The target is a cupredoxin domain-containing protein from Halofilum ochraceum, possibly a single domain of it. Its site combines a stretch of strand and loop with neighboring loops and a helical segment.

Target sequence: MHNVDPHKSTRPSFTASAIFALSLAATGPVSAAGEHGGGHDDNGGGHSFAFGSPADASEADRTITVTARDTMVFSPDAVSIGKGSTVRFVIENVGQLQHSFTLATPAQQREHEKEMQGMSMDRMAGHMDNDPNGIVVQPGETGSITWRFTEATKVQFACHIPGHYPAGMKGSIRVK

Starting minibinder, 71 residues: MSLEEFFDEFVKNFQKMSDEEKEKALEKFKEDYLKNPNDKVIRRIFKILVAYLAQKPGFKGFKELFKLLEQ

This is the structural model for those sequences.
């Protein structure tokens, strides 16, 4: 990463916009260490998906921490895991917007996004809260979801908060 | 300062703007995007702004910009 020179010529072609952005760096840290109610509930819903099933965090073979940012990025945005592994994903939302983290195949993610676009805001909130393959993480909070991956396939994680998926807020899981 | 830190600071500053200031900023980024649609930094900021404003349906230029994002 190159250091940004305050010299005008080293910035991208939106320099006038960047100037007004420098005037306000006073966002205080807001850290709500809220316990996520039902944190990650592996209440054993009996649900199954072609790429696996929910699992308890105590069963995890591996823990992967993923940062969600208001820049519409998950970091990391690509991971590889072994077939048959149980993975605990820890999602740290370091932004001021709500973000979701939904596991599905790429086709299912596109279909889910279409469903969300057809819903009222109230129904979207209820739908996301009840999905066994995803979580919603509030600003400044951390949540987790544990999943057992049973097929050698590609899985995607994605945010379906309105506008976020079309902006590219997704990552890939290669199960080998 | 990394590019990701730059984008984080940009978003924080944008989030603090009034609605009028946000509309001006969005209009200016639309102009920058149309001038240089393949510039990766401009394109990234454009996607961020559209995603932020998707939850605020009153912004005049939002729908036009959102269509550009899908291209």
């Amino acid at each position: 990463m190159h250091n940004v020179d305050p010299h005008k010529s080293t910035r991208p072609s939106f320099t006038a916009s960047a100037i007004f952005a420098l005037s306000l760096a006073a966002t205080g840290p807001v850290s709500a260490a809220g316990e996520h109610g039902g944190g990650h509930d592996d209440n054993g819903g009996g649900h199954s998906f072609a790429f696996g099933s929910p699992a308890d965090a105590s069963e995890a073979d591996r823990t992967i921490t993923v940062t969600a940012r208001d820049t519409m990025v998950f970091s990391p945005d690509a991971v590889s895991i072994g077939k048959g592994s149980t993975v605990r994903f820890v999602i740290e939302n370091v932004g001021q917007l709500q973000h979701s983290f939904t596991l599905a195949t790429p086709a299912q993610q596109r279909e889910h996004e279409k469903e969300m676009q057809g819903m009222s805001m109230d129904r979207m909130a209820g739908h996301m809260d009840n999905d066994p393959n995803g979580i919603v993480v509030q600003p400044g909070e951390t949540g987790s979801i544990t999943w057992r991956f049973t097929e050698a396939t590609k899985v995607q994680f994605a945010c379906h908060i309105p506008g976020h998926y079309p902006a590219g807020m997704k990552g890939s899981i290669r199960v080998k | 300062m990394s590019l990701e830190e730059f984008f984080d600071e940009f978003v924080k500053n944008f989030q603090k703007m009034s609605d009028e200031e946000k509309e001006k900023a969005l209009e200016k980024f639309k102009e920058d995007y149309l001038k240089n649609p393949n510039d990766k930094v401009i394109r990234r900021i454009f996607k961020i702004l559209v995603a932020y404003l998707a939850q605020k349906p009153g912004f005049k230029g939002f729908k036009e910009l959102f269509k550009l994002l899908e291209q």

Every structure and outcome here comes from computation, and none from measurement. Each variant mutates the binder and is compared with the working design, the best so far.

## Variant 1: position 69

Leucine 69 to tyrosine is predicted to diminish binding. In helix 4, Leu69 has no steady target contact, whereas tyrosine packs against target Pro166 and hydrogen-bonds to its backbone. The binder also shifts, so accommodating the large ring may cost more than these contacts return.

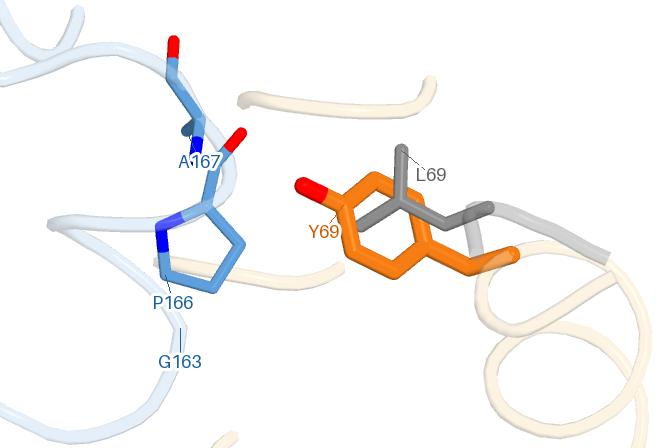
Leucine 69 to tyrosine near target Pro166 and Ala167, with the old side chain gray, the new one orange and target residues blue. In every panel, a dashed line is a polar contact in that particular model; the description keeps to bonds found in a majority of the models.

## Variant 2: position 2

Serine 2 to threonine leaves predicted binding about the same. Neither side chain engages the target steadily from this terminal loop.

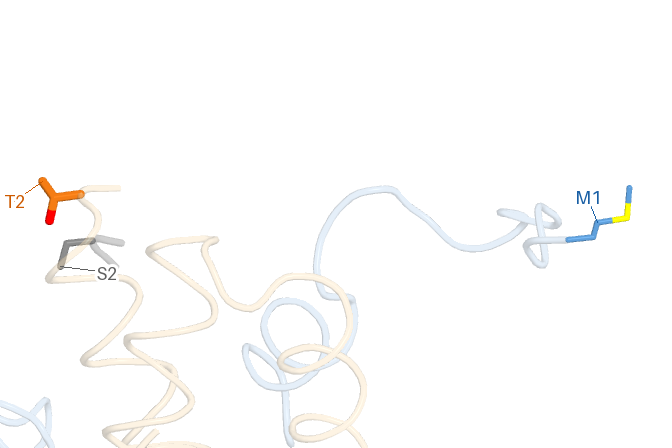
Serine 2 to threonine, with target Met1.

## Variant 3: position 15

The calculation disfavors glutamine 15 to threonine. From helix 1, glutamine hydrogen-bonds to target Asp70 and packs against target Gln96. Threonine only grazes Gln96 and is probably too short to supply the hydrogen bond.

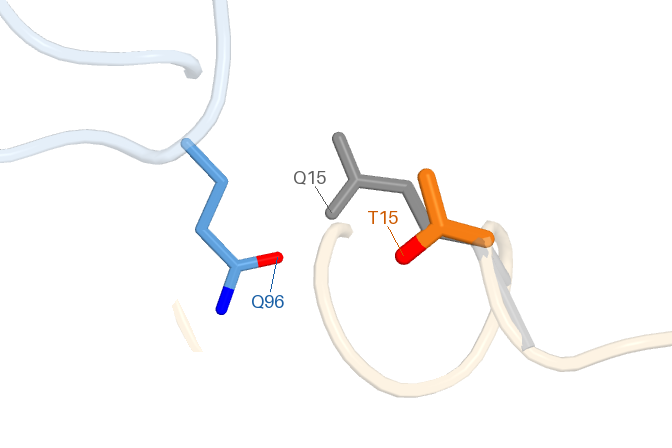
Glutamine 15 to threonine, with target Gln96.

## Variant 4: positions 6, 7 and 29

Together, phenylalanine 6 to tryptophan, phenylalanine 7 to proline and phenylalanine 29 to leucine are expected to hurt. Position 6 loses its packing on target Phe14, position 7 still meets target Thr71, and position 29 stays off the interface. Proline may also distort helix 1, outweighing new contacts elsewhere with target Leu97 and Pro166.

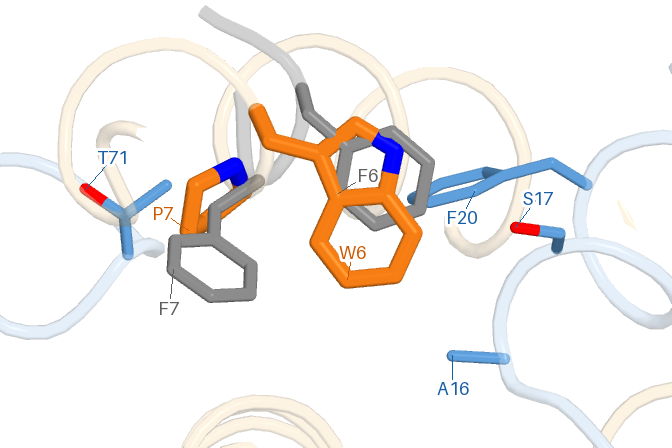
Phenylalanine 6 to tryptophan and phenylalanine 7 to proline, with target Phe20 and Thr71.

## Variant 5: position 13

Asparagine 13 to phenylalanine makes little difference to the prediction. Packing and a backbone hydrogen bond with target Leu24 disappear, while binder Phe66 picks up target Ala167. The Leu24 contact appears dispensable.

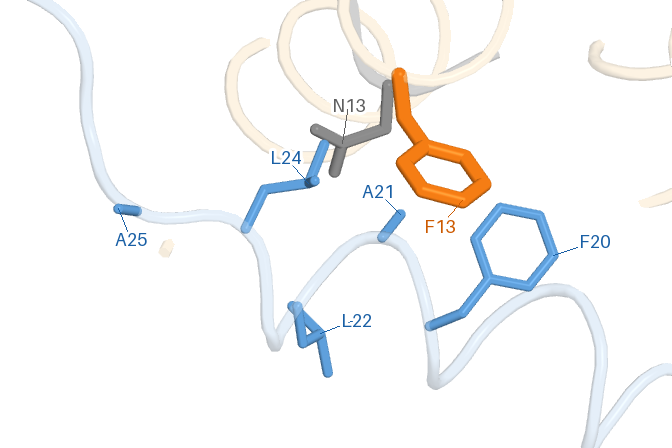
Asparagine 13 to phenylalanine, with target Phe20 and Leu24.

## Variant 6: positions 1, 6 and 12

Methionine 1 to alanine, phenylalanine 6 to tryptophan and lysine 12 to threonine come out far behind in the prediction. No reliable binding arrangement emerges. Of the original residues, only Phe6 steadily touches the target, at Phe14, which makes the bulkier tryptophan a suspect without proving it responsible.

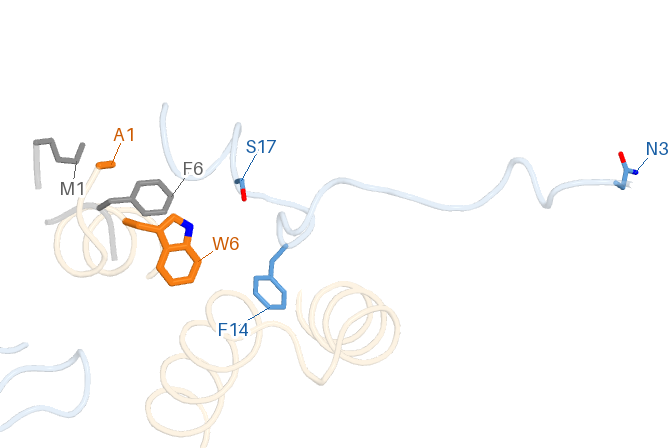
Phenylalanine 6 to tryptophan and methionine 1 to alanine, with target Asn3 and Phe14.

## Variant 7: positions 28 and 51

Lysine 28 to threonine with alanine 51 to aspartate is strongly disfavored by the calculation. The binder cannot be placed with confidence. Lys28 has no steady partner, but Ala51 in helix 3 rests against target Met72 and His164, where burying a charge would probably be costly.

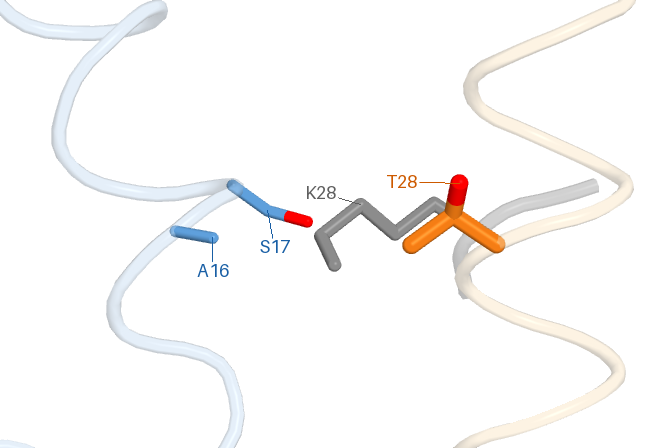
Lysine 28 to threonine, laid onto the earlier pose, with target Ala16 and Ser17.

## Variant 8: positions 3, 8 and 29

Leucine 3 to histidine, aspartate 8 to leucine and phenylalanine 29 to asparagine are expected neither to help nor to hurt. Asp8's salt bridge to target Arg69 is lost, and none of the new side chains makes steady contact. The binder docks differently, which obscures what the bridge is worth.

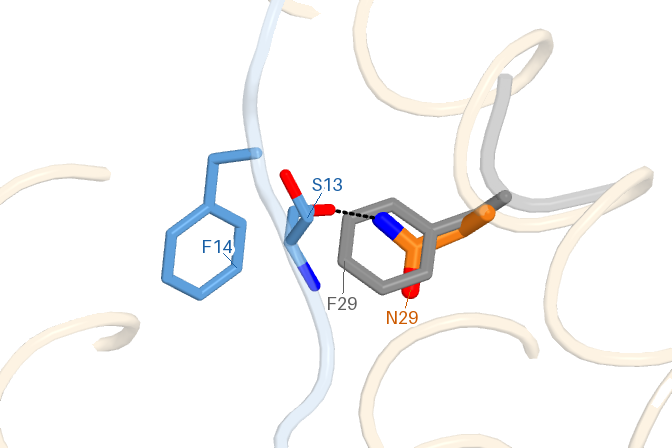
Phenylalanine 29 to asparagine, with target Ser13 and Phe14.

## Variant 9: positions 10, 48 and 51

Phenylalanine 10 to methionine, isoleucine 48 to valine and alanine 51 to leucine are predicted to diminish binding sharply. The complex becomes too uncertain to interpret. In the working design, Phe10 lies off the interface, Ile48 packs on target Thr71, and Ala51 meets target Met72 and His164, where leucine may not fit.

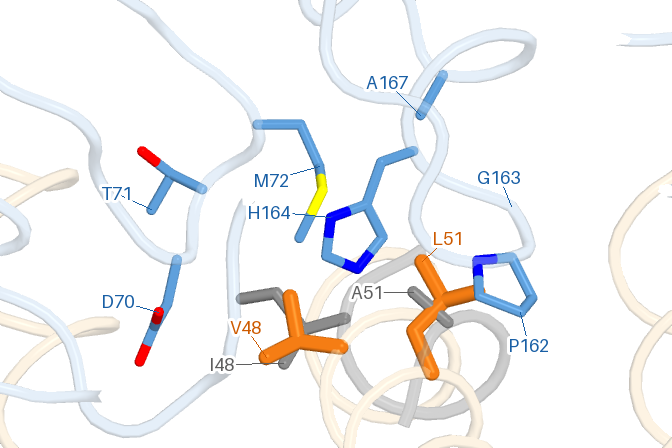
Alanine 51 to leucine and isoleucine 48 to valine, with target Thr71, Met72 and His164.

## Variant 10: position 69

Leucine 69 to isoleucine is predicted to boost binding greatly, and becomes the working design. Where leucine has no steady contact, isoleucine packs against target Pro166 and Ala167. As the pose adjusts, binder Glu70 also reaches Pro166, and binder Gln15 hydrogen-bonds to target Gln96. Compact and branched near the backbone, isoleucine seems to fit this nonpolar patch better than leucine or tyrosine.

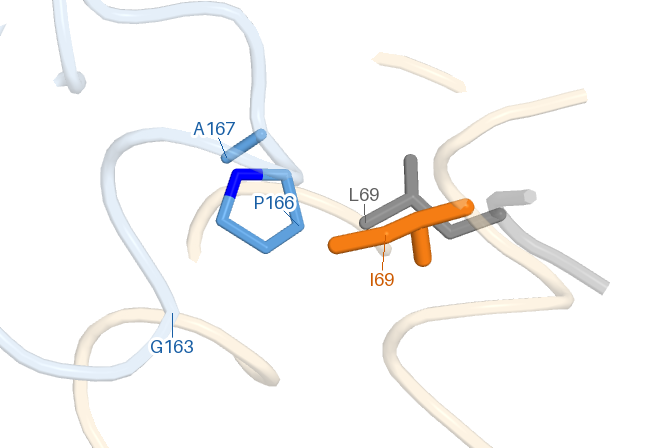
Leucine 69 to isoleucine, with target Pro166 and Ala167.

## Variant 11: positions 47, 51 and 66

The calculation strongly disfavors lysine 47 to methionine, alanine 51 to leucine and phenylalanine 66 to tyrosine. Positions 47 and 51 keep their partners, but position 66 loses target Gln117 and Gly163, retaining Pro166. Elsewhere, packing on target Thr71 and Pro162 and a hydrogen bond to target His164 are lost, although binder Gln55 gains target Leu97. Added bulk may be levering the binder out of place.

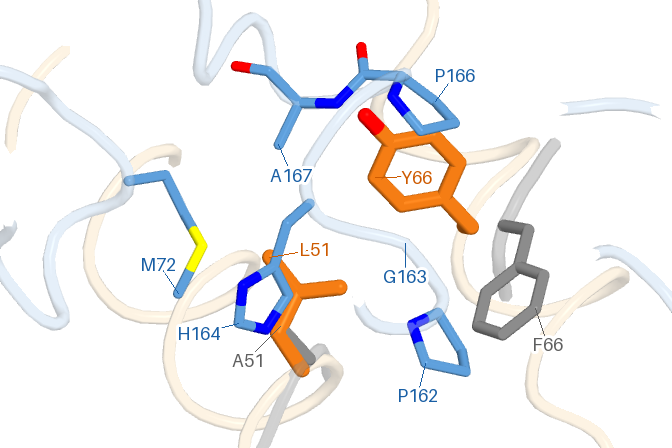
Alanine 51 to leucine and phenylalanine 66 to tyrosine, with target Met72, His164 and Pro166.

## Variant 12: positions 17 and 66

Methionine 17 to leucine with phenylalanine 66 to isoleucine comes out ahead in the prediction, and both are carried forward. Position 17, in a loop, stays off the interface. Ile66 keeps target Gly163 and Pro166 but gives up Gln117. The smaller side chain may seat helix 4 better, although the mutations' effects cannot be separated.

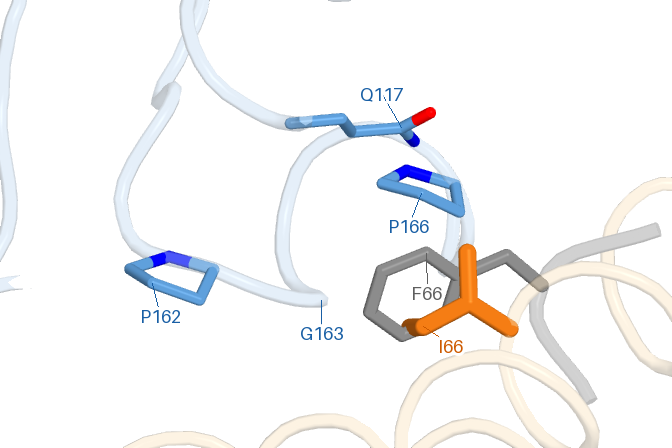
Phenylalanine 66 to isoleucine, with target Gln117, Gly163 and Pro166.

## Variant 13: positions 28 and 29

With lysine 28 to glutamate and phenylalanine 29 to tryptophan, predicted binding holds level, so neither is kept. These previously unengaged helix 2 positions now brush target Ser13 and pack on target Phe14, respectively. Further contacts form near the target's N-terminus, but the loss of binder Gln15's hydrogen bond to target Gln96 may offset them.

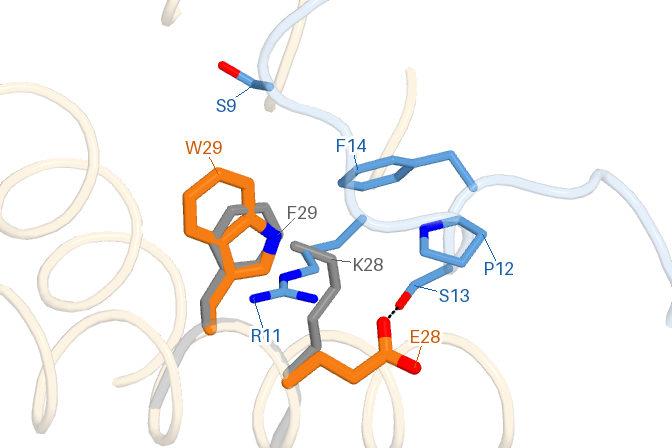
Phenylalanine 29 to tryptophan and lysine 28 to glutamate, with target Ser13 and Phe14.

## Variant 14: positions 11, 25 and 51

Valine 11 to alanine, alanine 25 to valine and alanine 51 to glycine are expected to hurt considerably. Position 11 largely loses its packing on target Asp70 and Thr71, while position 25 remains unengaged. Gly51 trades packing on target Met72, Gly163 and His164 for a backbone hydrogen bond to His164. The trimmed side chains probably leave gaps, and glycine may loosen the helix.

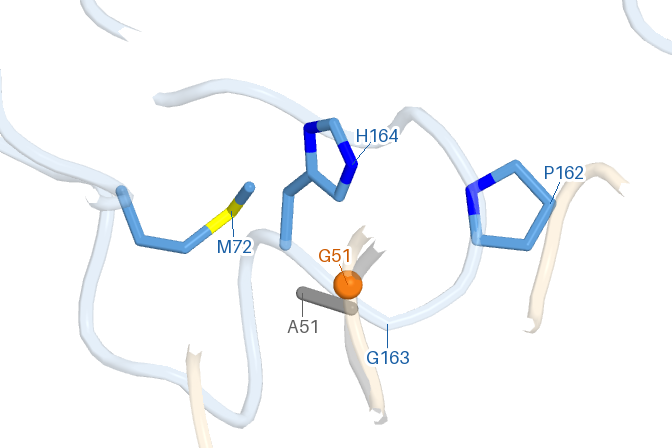
Alanine 51 to glycine, with target Met72, Gly163 and His164.

## Variant 15: positions 8, 53 and 62

The calculation favors aspartate 8 to glutamate, leucine 53 to methionine and phenylalanine 62 to alanine, and all three join the working design. The longer Glu8 preserves the salt bridge to target Arg69 and adds packing on target Thr71. Positions 53 and 62 have no steady target contact before or after, but could contribute through the binder's fold.

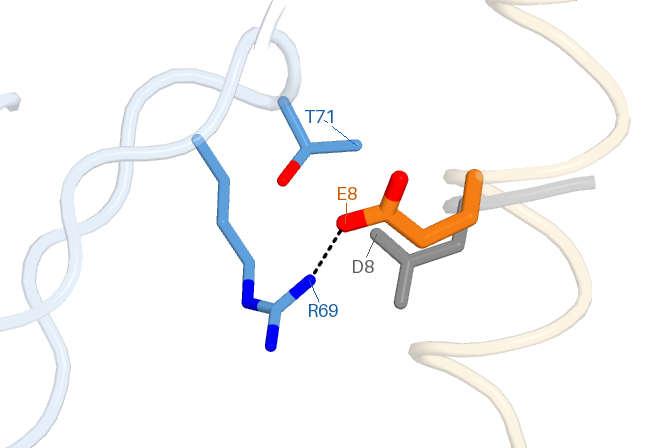
Aspartate 8 to glutamate, with target Arg69 and Thr71.

## Variant 16: positions 15, 47 and 48

Glutamine 15 to leucine, lysine 47 to phenylalanine and isoleucine 48 to valine fall far behind in the prediction. Phe47 still meets target Ala167, and Val48 keeps target Thr71 while adding Met72. Leu15 packs on target Gln96 but cannot hydrogen-bond to target Asp70, a plausible contributor given the same loss with threonine.

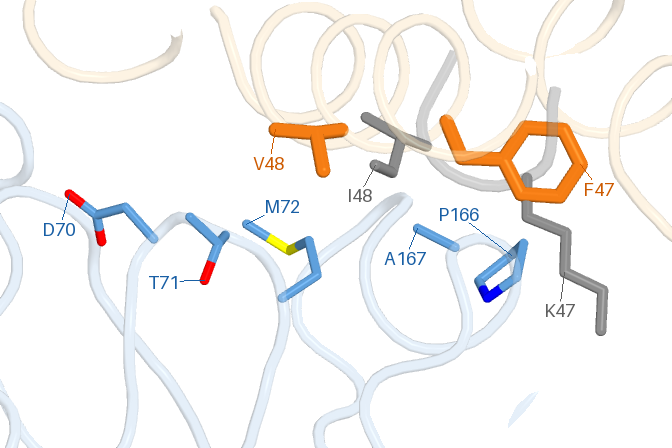
Isoleucine 48 to valine and lysine 47 to phenylalanine, with target Thr71, Met72 and Ala167.

## What the target wants

The best design is variant 15, predicted to bind far better than the start through a confidently modelled interface. It carries Glu8, Leu17, Met53, Ala62, Ile66 and Ile69.

Final sequence: MSLEEFFEEFVKNFQKLSDEEKEKALEKFKEDYLKNPNDKVIRRIFKILVAYMAQKPGFKGAKELIKLIEQ

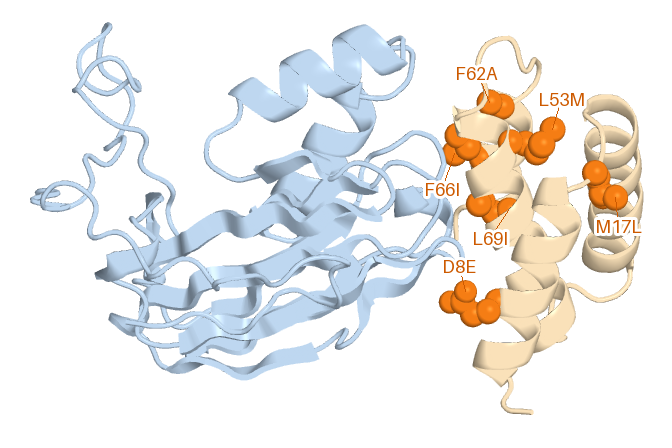
The final complex, with the target pale blue, the binder pale orange and side chains that differ from the start as orange spheres.

The predictions favor compact, branched hydrophobic residues at binder positions 66 and 69 against the target's Gly163, Pro166 and Ala167 patch, with the clearest evidence for Ile69. On helix 1, they favor glutamate at 8 beside target Arg69, valine at 11 against target Thr71, and a long polar side chain at 15 to reach target Asp70.

Helix 3 supplies the center. Binder Arg44 hydrogen-bonds to the backbone of target Thr71, binder Lys47, Ile48 and Tyr52 pack on target Ala167, Thr71 and Leu97, respectively, and binder Ala54 and Gln55 meet target Pro162. Position 51 appears to need alanine, since charged, larger and smaller replacements all accompany large predicted losses, though always alongside other mutations. The predictions also discourage tyrosine at 69 and threonine at 15, and show little reward for adding contacts near the target's N-terminus.